Interviewer: The target is 7-cyano-7-deazaguanine synthase from Cupriavidus taiwanensis.

Target sequence: MTQRAIVLLSGGLDSATVLAMARAQGFETYALSMRYGQRHSSELEAAKRVAAALGAVRHEIVDLDLRRFGGSALTDDALEVPTDGASGGIPVTYVPARNTIMLSLALGWAEAVGGRDLFFGANAVDYSGYPDCRPEYVAAYETLANLATKAGVEGDRFRVHAPIIDMTKGEIIRAGIALGVDYSLTVSCYQADDDGRACGVCDSCRIRRAGFEAAGVPDPTRYQAAA

Starting minibinder: SLKGRIHERLAQSVHASRSALKRGKINEAQRGAIFDRLIEMLAAVAAADEEADRPLLRRIQREGNRIYDFGQ

Folding the sequences together gives this model.
Amino acid sequence: MTQRAIVLLSGGLDSATVLAMARAQGFETYALSMRYGQRHSSELEAAKRVAAALGAVRHEIVDLDLRRFGGSALTDDALEVPTDGASGGIPVTYVPARNTIMLSLALGWAEAVGGRDLFFGANAVDYSGYPDCRPEYVAAYETLANLATKAGVEGDRFRVHAPIIDMTKGEIIRAGIALGVDYSLTVSCYQADDDGRACGVCDSCRIRRAGFEAAGVPDPTRYQAAA
Amino acid sequence: SLKGRIHERLAQSVHASRSALKRGKINEAQRGAIFDRLIEMLAAVAAADEEADRPLLRRIQREGNRIYDFGQ
Repeated sequence: MTQRAIVLLSGGLDSATVLAMARAQGFETYALSMRYGQRHSSELEAAKRVAAALGAVRHEIVDLDLRRFGGSALTDDALEVPTDGASGGIPVTYVPARNTIMLSLALGWAEAVGGRDLFFGANAVDYSGYPDCRPEYVAAYETLANLATKAGVEGDRFRVHAPIIDMTKGEIIRAGIALGVDYSLTVSCYQADDDGRACGVCDSCRIRRAGFEAAGVPDPTRYQAAA
Repeated sequence: SLKGRIHERLAQSVHASRSALKRGKINEAQRGAIFDRLIEMLAAVAAADEEADRPLLRRIQREGNRIYDFGQ
């Protein structure tokens, strides 16, 4: 009997690696992406390329416009994406409850297709300021998943996997290369242009660039032209 | 499958090595060496055939288990 896993897939480096890890562990992978109301998204186009390249059985894209709530530099046009690397406390780029929302959609889909495994790219090393990327969050969500579902209440238990949670970006990249991930397909920039070119100055770009340097791998990222 | 079980154990060994580092059982250089070995094993498992390379996969499985147990 083939085991099915739902994998949160953003089009970025981390989620691509997590998809490859779920595949390597022998799961049939069902990729889930969220569209934030914008008509065109280079991140979402990257997610489609990654899902195809890594053999996801299905890729569902859910339209859920969190931008109407505001409160994040990634969802609110009035807030600027930081460029100076400041990360004290919970960053302005935090999207309120994003992982909880996405995992809950994944949970519903998992139960519907008979899967019991949820994978996502939570990472506490590079993103320790984000409350929904911490080990205690993962454990609490797994408890919730098994209380909130018919299958879980009946003893057919869900597992929530965060396989890169304590890995550095360089380690993530090295693992992904060993598993056949092509990082040129990915887009990690908070401010990527329509062609997927990275801004080079946001926190995500700095972490990504440093990750390729640490891994000893040429950076495949396409960058926007200076000014 | 055997490849799948090995991949799961290798992932567990990454976490165990980080935990051992935090507890002071190993230092950064030692963890780096463990991670380098785990990556070599990942690459070898990825390249291996489930059936034709079964003896190799069994050897990798035993080594992965030893790394995991050491990190506990």

Every structure and binding effect here is computed, not measured.

Do arginine in place of the binder's Glu8 and tyrosine in place of its Arg31 improve binding?

Designer: Yes, predicted binding goes up, making this the baseline. Arg8 trades glutamate's salt bridge with target Arg159 for a hydrogen bond to the backbone of target Gln25. Tyr31 gives up a salt bridge with target Glu171, instead packing against it and hydrogen-bonding to it. Neither replacement can be credited alone.

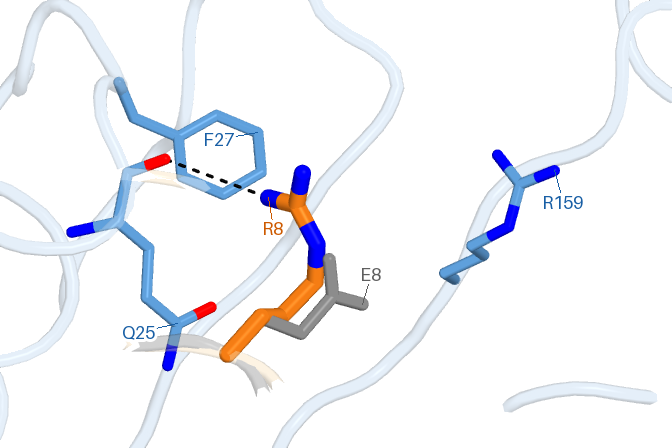
Arginine (orange) in place of binder Glu8 (gray), with target Gln25, Phe27 and Arg159 in blue. In every panel, a dashed line is a polar contact in that particular model; the text follows the consensus of the predictions, so the two can differ.

Interviewer: Do tryptophan in place of His15 and tyrosine in place of Ile39 disrupt the binder's association?

Designer: Yes, predicted association is badly disrupted. Trp15 rests on target Asp166, abandoning histidine's hold on target Pro163. Tyr39 leaves target Arg174 and reaches the target's Met21, Met167 and Leu179. The binder shifts and its Arg8 loses target Gln25, suggesting too much combined bulk.

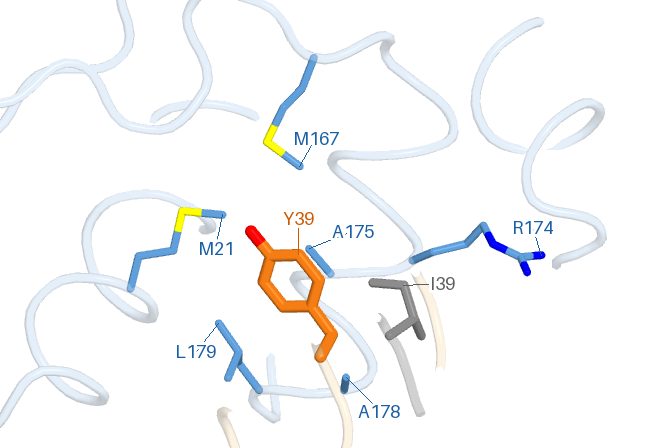
Tyrosine in place of binder Ile39, with target Met21, Met167, Arg174, Ala175 and Leu179.

Interviewer: Would you keep a binder with histidine in place of Ala11 and lysine in place of Phe35?

Designer: Drop it; predicted binding suffers. His11 reaches target Pro163, which binder His15 loses. Lys35 forms a salt bridge with target Glu171 but lacks the ring's packing against target Met167 and Arg174. The new contacts may not repay those losses.

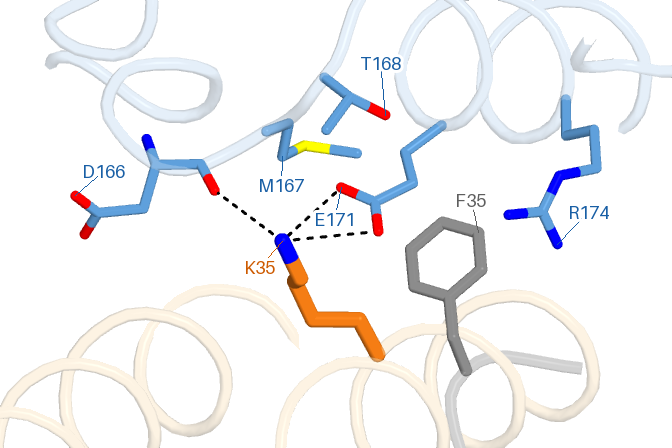
Lysine in place of binder Phe35, with target Asp166, Met167, Glu171 and Arg174.

Interviewer: With asparagine in place of binder Gly4 and methionine in place of His7, does binding go down?

Designer: Yes, it is predicted to fall. Asn4 hydrogen-bonds to the target backbone at Gln25 and Gly26, and Met7 packs much as histidine does. However, binder Arg8 loses target Gln25 and binder His15 loses its bond to target Pro163, which may outweigh the gain.

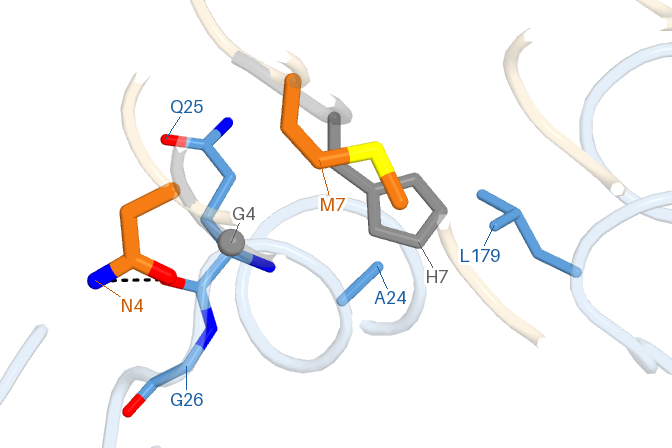
Asparagine in place of binder Gly4 and methionine in place of His7, with target Ala24, Gln25 and Gly26.

Interviewer: If built, would a binder with aspartate in place of Gly4 and histidine in place of Arg18 beat the baseline?

Designer: Probably not; it is predicted to fall far short. In the baseline, Arg18 bonds to the backbone of target Asp166 and pairs with target Glu171. A shorter, mostly neutral histidine might manage neither, but this variant cannot be placed reliably on the target, so the cause stays uncertain.

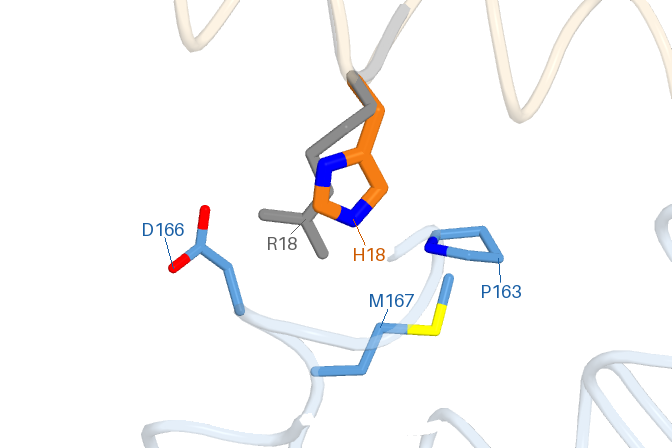
Histidine in place of binder Arg18, with the old binder laid onto the new pose beside target Pro163, Asp166 and Met167.

Interviewer: Does asparagine in place of Tyr31 make the binder bind better?

Designer: No, predicted binding stays about the same. Tyrosine's packing and hydrogen bond with target Glu171 dwindle to a faint contact, so the ring seems dispensable here. The baseline keeps Tyr31.

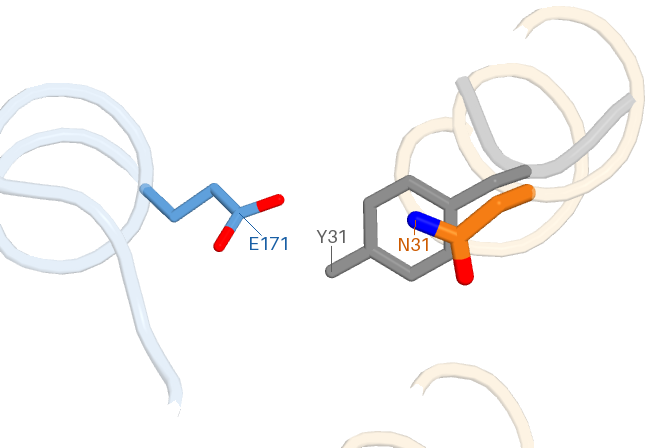
Asparagine in place of binder Tyr31, with target Glu171.

Interviewer: Does glutamate in place of binder His15 disrupt association?

Designer: Yes, modelled association weakens. Histidine lies against target Pro163 and bonds to its backbone, whereas glutamate only grazes it. A negative charge near target Asp166 may also be unwelcome, although binder Lys22 gains a salt bridge there.

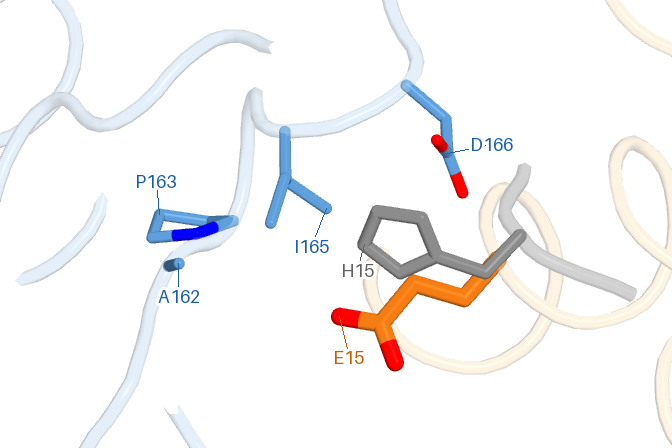
Glutamate in place of binder His15, with target Pro163 and Asp166.

Interviewer: Would you keep or drop arginine in place of binder Val14?

Designer: Keep it; predicted binding improves slightly, and this trial sets the new baseline. Arg14 preserves valine's packing on target Met167 and adds a salt bridge with target Asp166. The gain may be small because binder His15 loses target Pro163 and binder Phe35 loses target Met167.

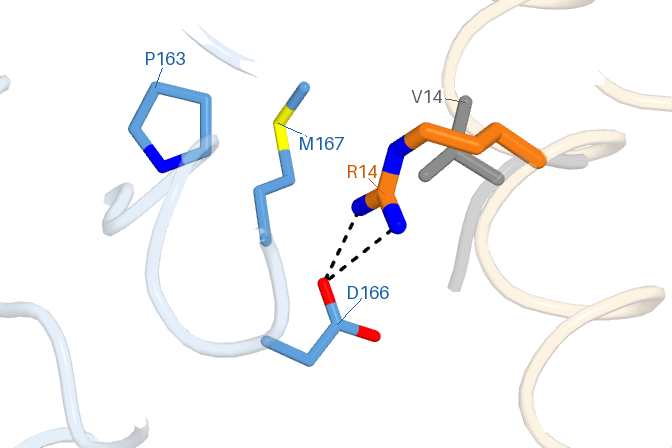
Arginine in place of binder Val14, with target Pro163, Asp166 and Met167.

Interviewer: After putting phenylalanine in place of binder His7, does binding drop?

Designer: Yes, computed binding drops. The ring retains target Ala24 and Gln25 and adds target Met21 and Leu179. But on the binder's second helix, Ile39 loses target Arg174 and Leu42 loses target Ala178. Extra packing by one helix may unseat the other.

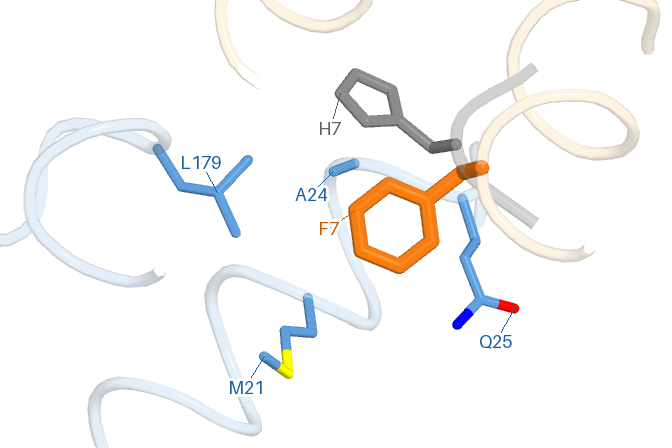
Phenylalanine in place of binder His7, with target Met21, Ala24, Gln25 and Leu179.

Interviewer: Would a binder with phenylalanine in place of Gly4 and serine in place of Arg18 outdo the baseline?

Designer: Probably not; they are predicted to be even. Phe4 covers target Ala24, Gln25 and Gly26, which glycine scarcely reaches. Ser18 hydrogen-bonds to target Asp166 but lacks arginine's salt bridge with target Glu171. Gain and loss may cancel, and neither replacement is carried forward.

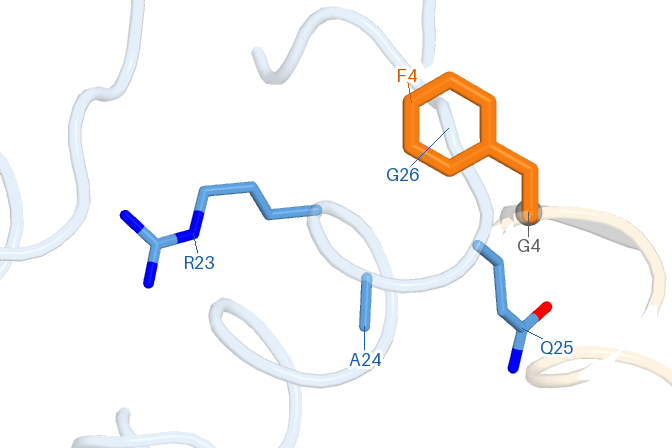
Phenylalanine in place of binder Gly4, with target Ala24, Gln25 and Gly26.

Interviewer: Does asparagine in place of binder Arg8 strengthen binding?

Designer: No, predicted binding is far worse. The shorter side chain loses arginine's packing and backbone hydrogen bond at target Gln25. Binder His7 also slips off that residue, and binder His15 loses its bond to target Asp166. Arginine's reach may steady this whole helix.

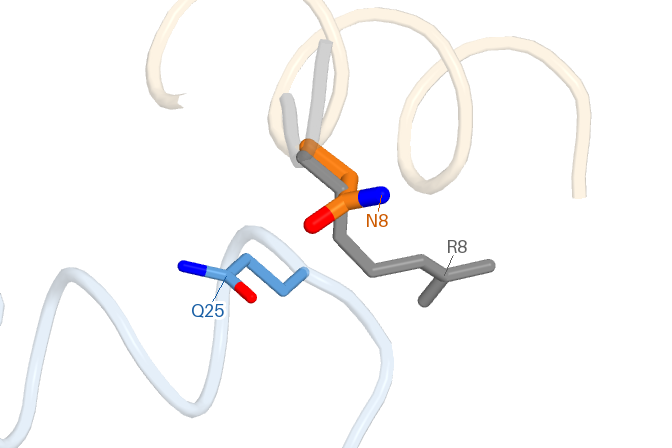
Asparagine in place of binder Arg8, with target Gln25.

Interviewer: Does tyrosine in place of binder Phe35 disturb association?

Designer: No, predicted association is essentially unaffected. Either ring lies against target Glu171 and Arg174. Tyrosine adds a hydrogen bond to that glutamate's backbone, perhaps only repaying the cost of taking its hydroxyl out of water. Phe35 stays.

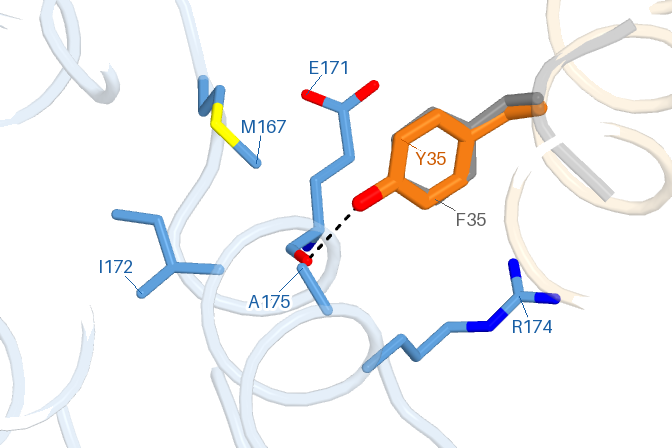
Tyrosine in place of binder Phe35, with target Met167, Glu171 and Arg174.

Interviewer: Is phenylalanine in place of binder Leu42 one to keep or drop?

Designer: Drop it; modelled binding suffers. Leucine nestles against target Ala175, Ala178 and Leu179, while phenylalanine merely brushes Ala178. A flat, rigid ring apparently fits this helix surface less well than a branched chain.

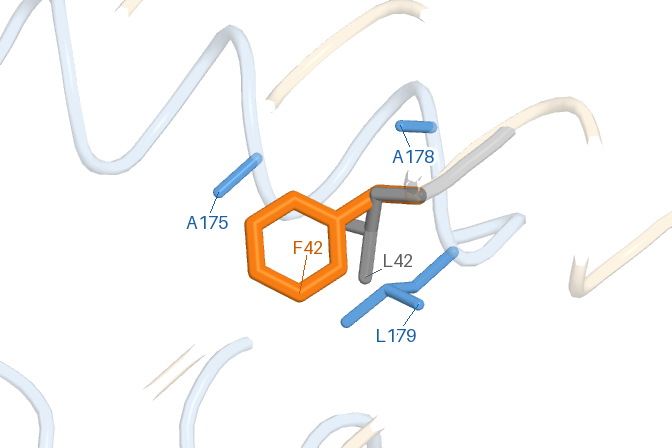
Phenylalanine in place of binder Leu42, with target Ala175, Ala178 and Leu179.

Interviewer: With leucine in place of binder Tyr31, does binding go down?

Designer: Yes, predicted binding falls sharply. Tyrosine leans on target Glu171, but leucine finds no lasting contact. Binder Arg18 also loses target Asp166, and binder Phe35 loses target Arg174. Since asparagine is tolerated on the earlier baseline, polarity may matter more than size here.

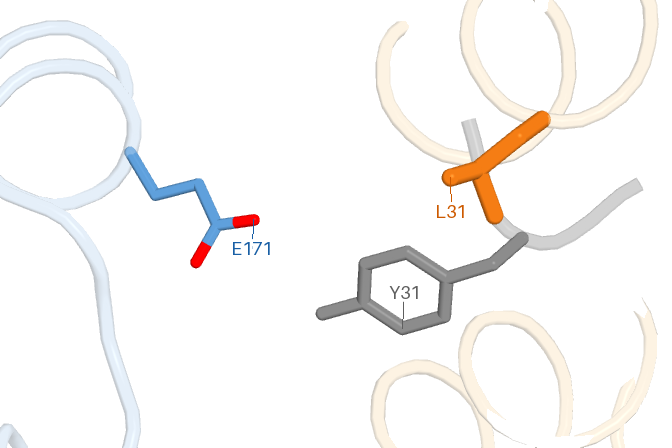
Leucine in place of binder Tyr31, with target Glu171.

Interviewer: If built, would a binder with lysine in place of Arg14 beat the baseline?

Designer: Probably not; expect a tie. Lysine likewise pairs with target Asp166 and lies along target Met167, suggesting that either long, positive side chain serves. Binder His15 regains target Pro163 without clear benefit, and Arg14 stays.

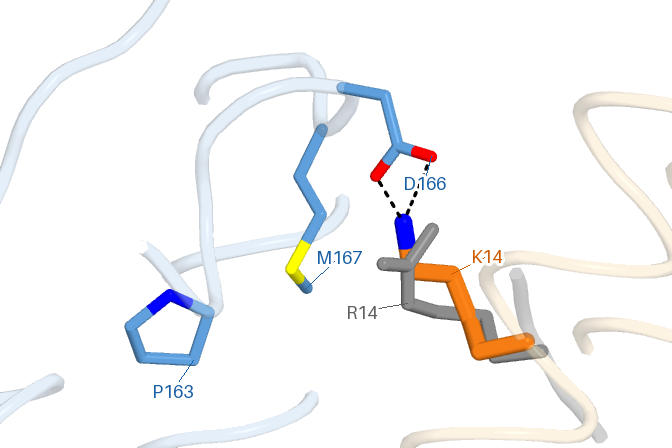
Lysine in place of binder Arg14, with target Pro163, Asp166 and Met167.

Interviewer: Does phenylalanine in place of binder Ala11 improve binding?

Designer: Yes, predicted binding goes up, and the replacement is kept. Alanine hardly reaches target Gln25, whereas the ring settles against target Met21, Ala24, Gln25 and Leu179, probably burying a largely nonpolar patch. Binder His7 gains a hydrogen bond to the backbone of target Ala24, though binder Leu42 loses target Ala178 and Leu179.

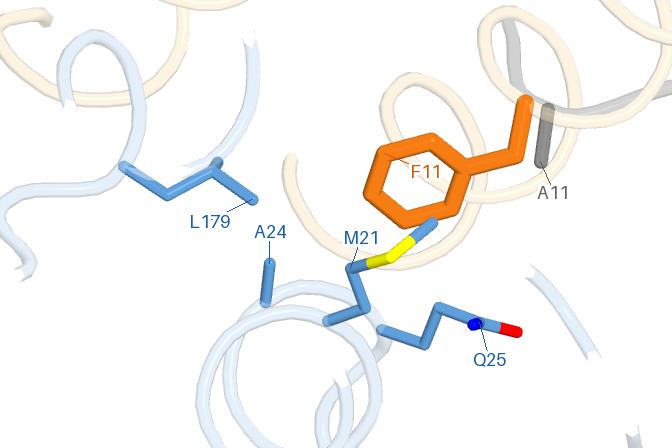
Phenylalanine in place of binder Ala11, with target Met21, Ala24, Gln25 and Leu179.

Interviewer: Which design ranks best overall?

Designer: The one carrying Arg8, Phe11, Arg14 and Tyr31, which is predicted to bind far better than the start.

Its sequence: SLKGRIHRRLFQSRHASRSALKRGKINEAQYGAIFDRLIEMLAAVAAADEEADRPLLRRIQREGNRIYDFGQ

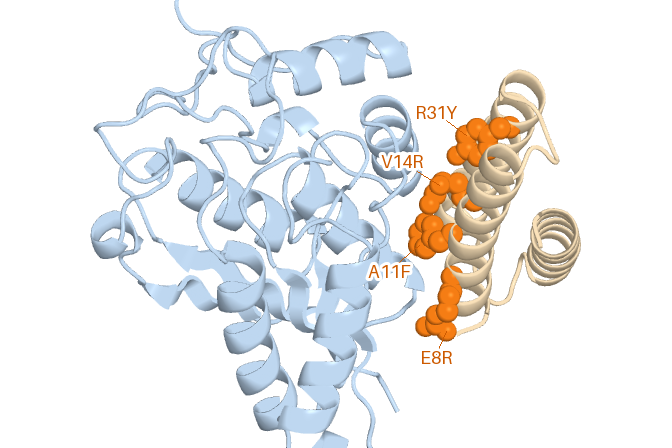
The whole final complex, with the target pale blue, the binder pale orange and side chains that differ from the start as orange spheres.

Interviewer: What does this target want from a binder?

Designer: On the binder's first helix, the predictions favor phenylalanine at 11 against target Met21 and Leu179, with histidine at 7 and a long arginine at 8 bonding to target Ala24 and Gln25. Facing the target's acidic Asp166 and Glu171, they favor arginine or lysine at 14, histidine at 15 and arginine at 18, although that last position is never varied alone.

On the second helix, they favor a polar residue at 31 and an aromatic ring at 35 beside target Glu171, with branched Ile39 and Leu42 against target Ala175. Binder Asp36 pairs with target Arg174 but is untested.

They disfavor phenylalanine at binder positions 7 and 42, asparagine at 8, glutamate at 15 and leucine at 31. Any added contact has to be weighed against those it displaces elsewhere.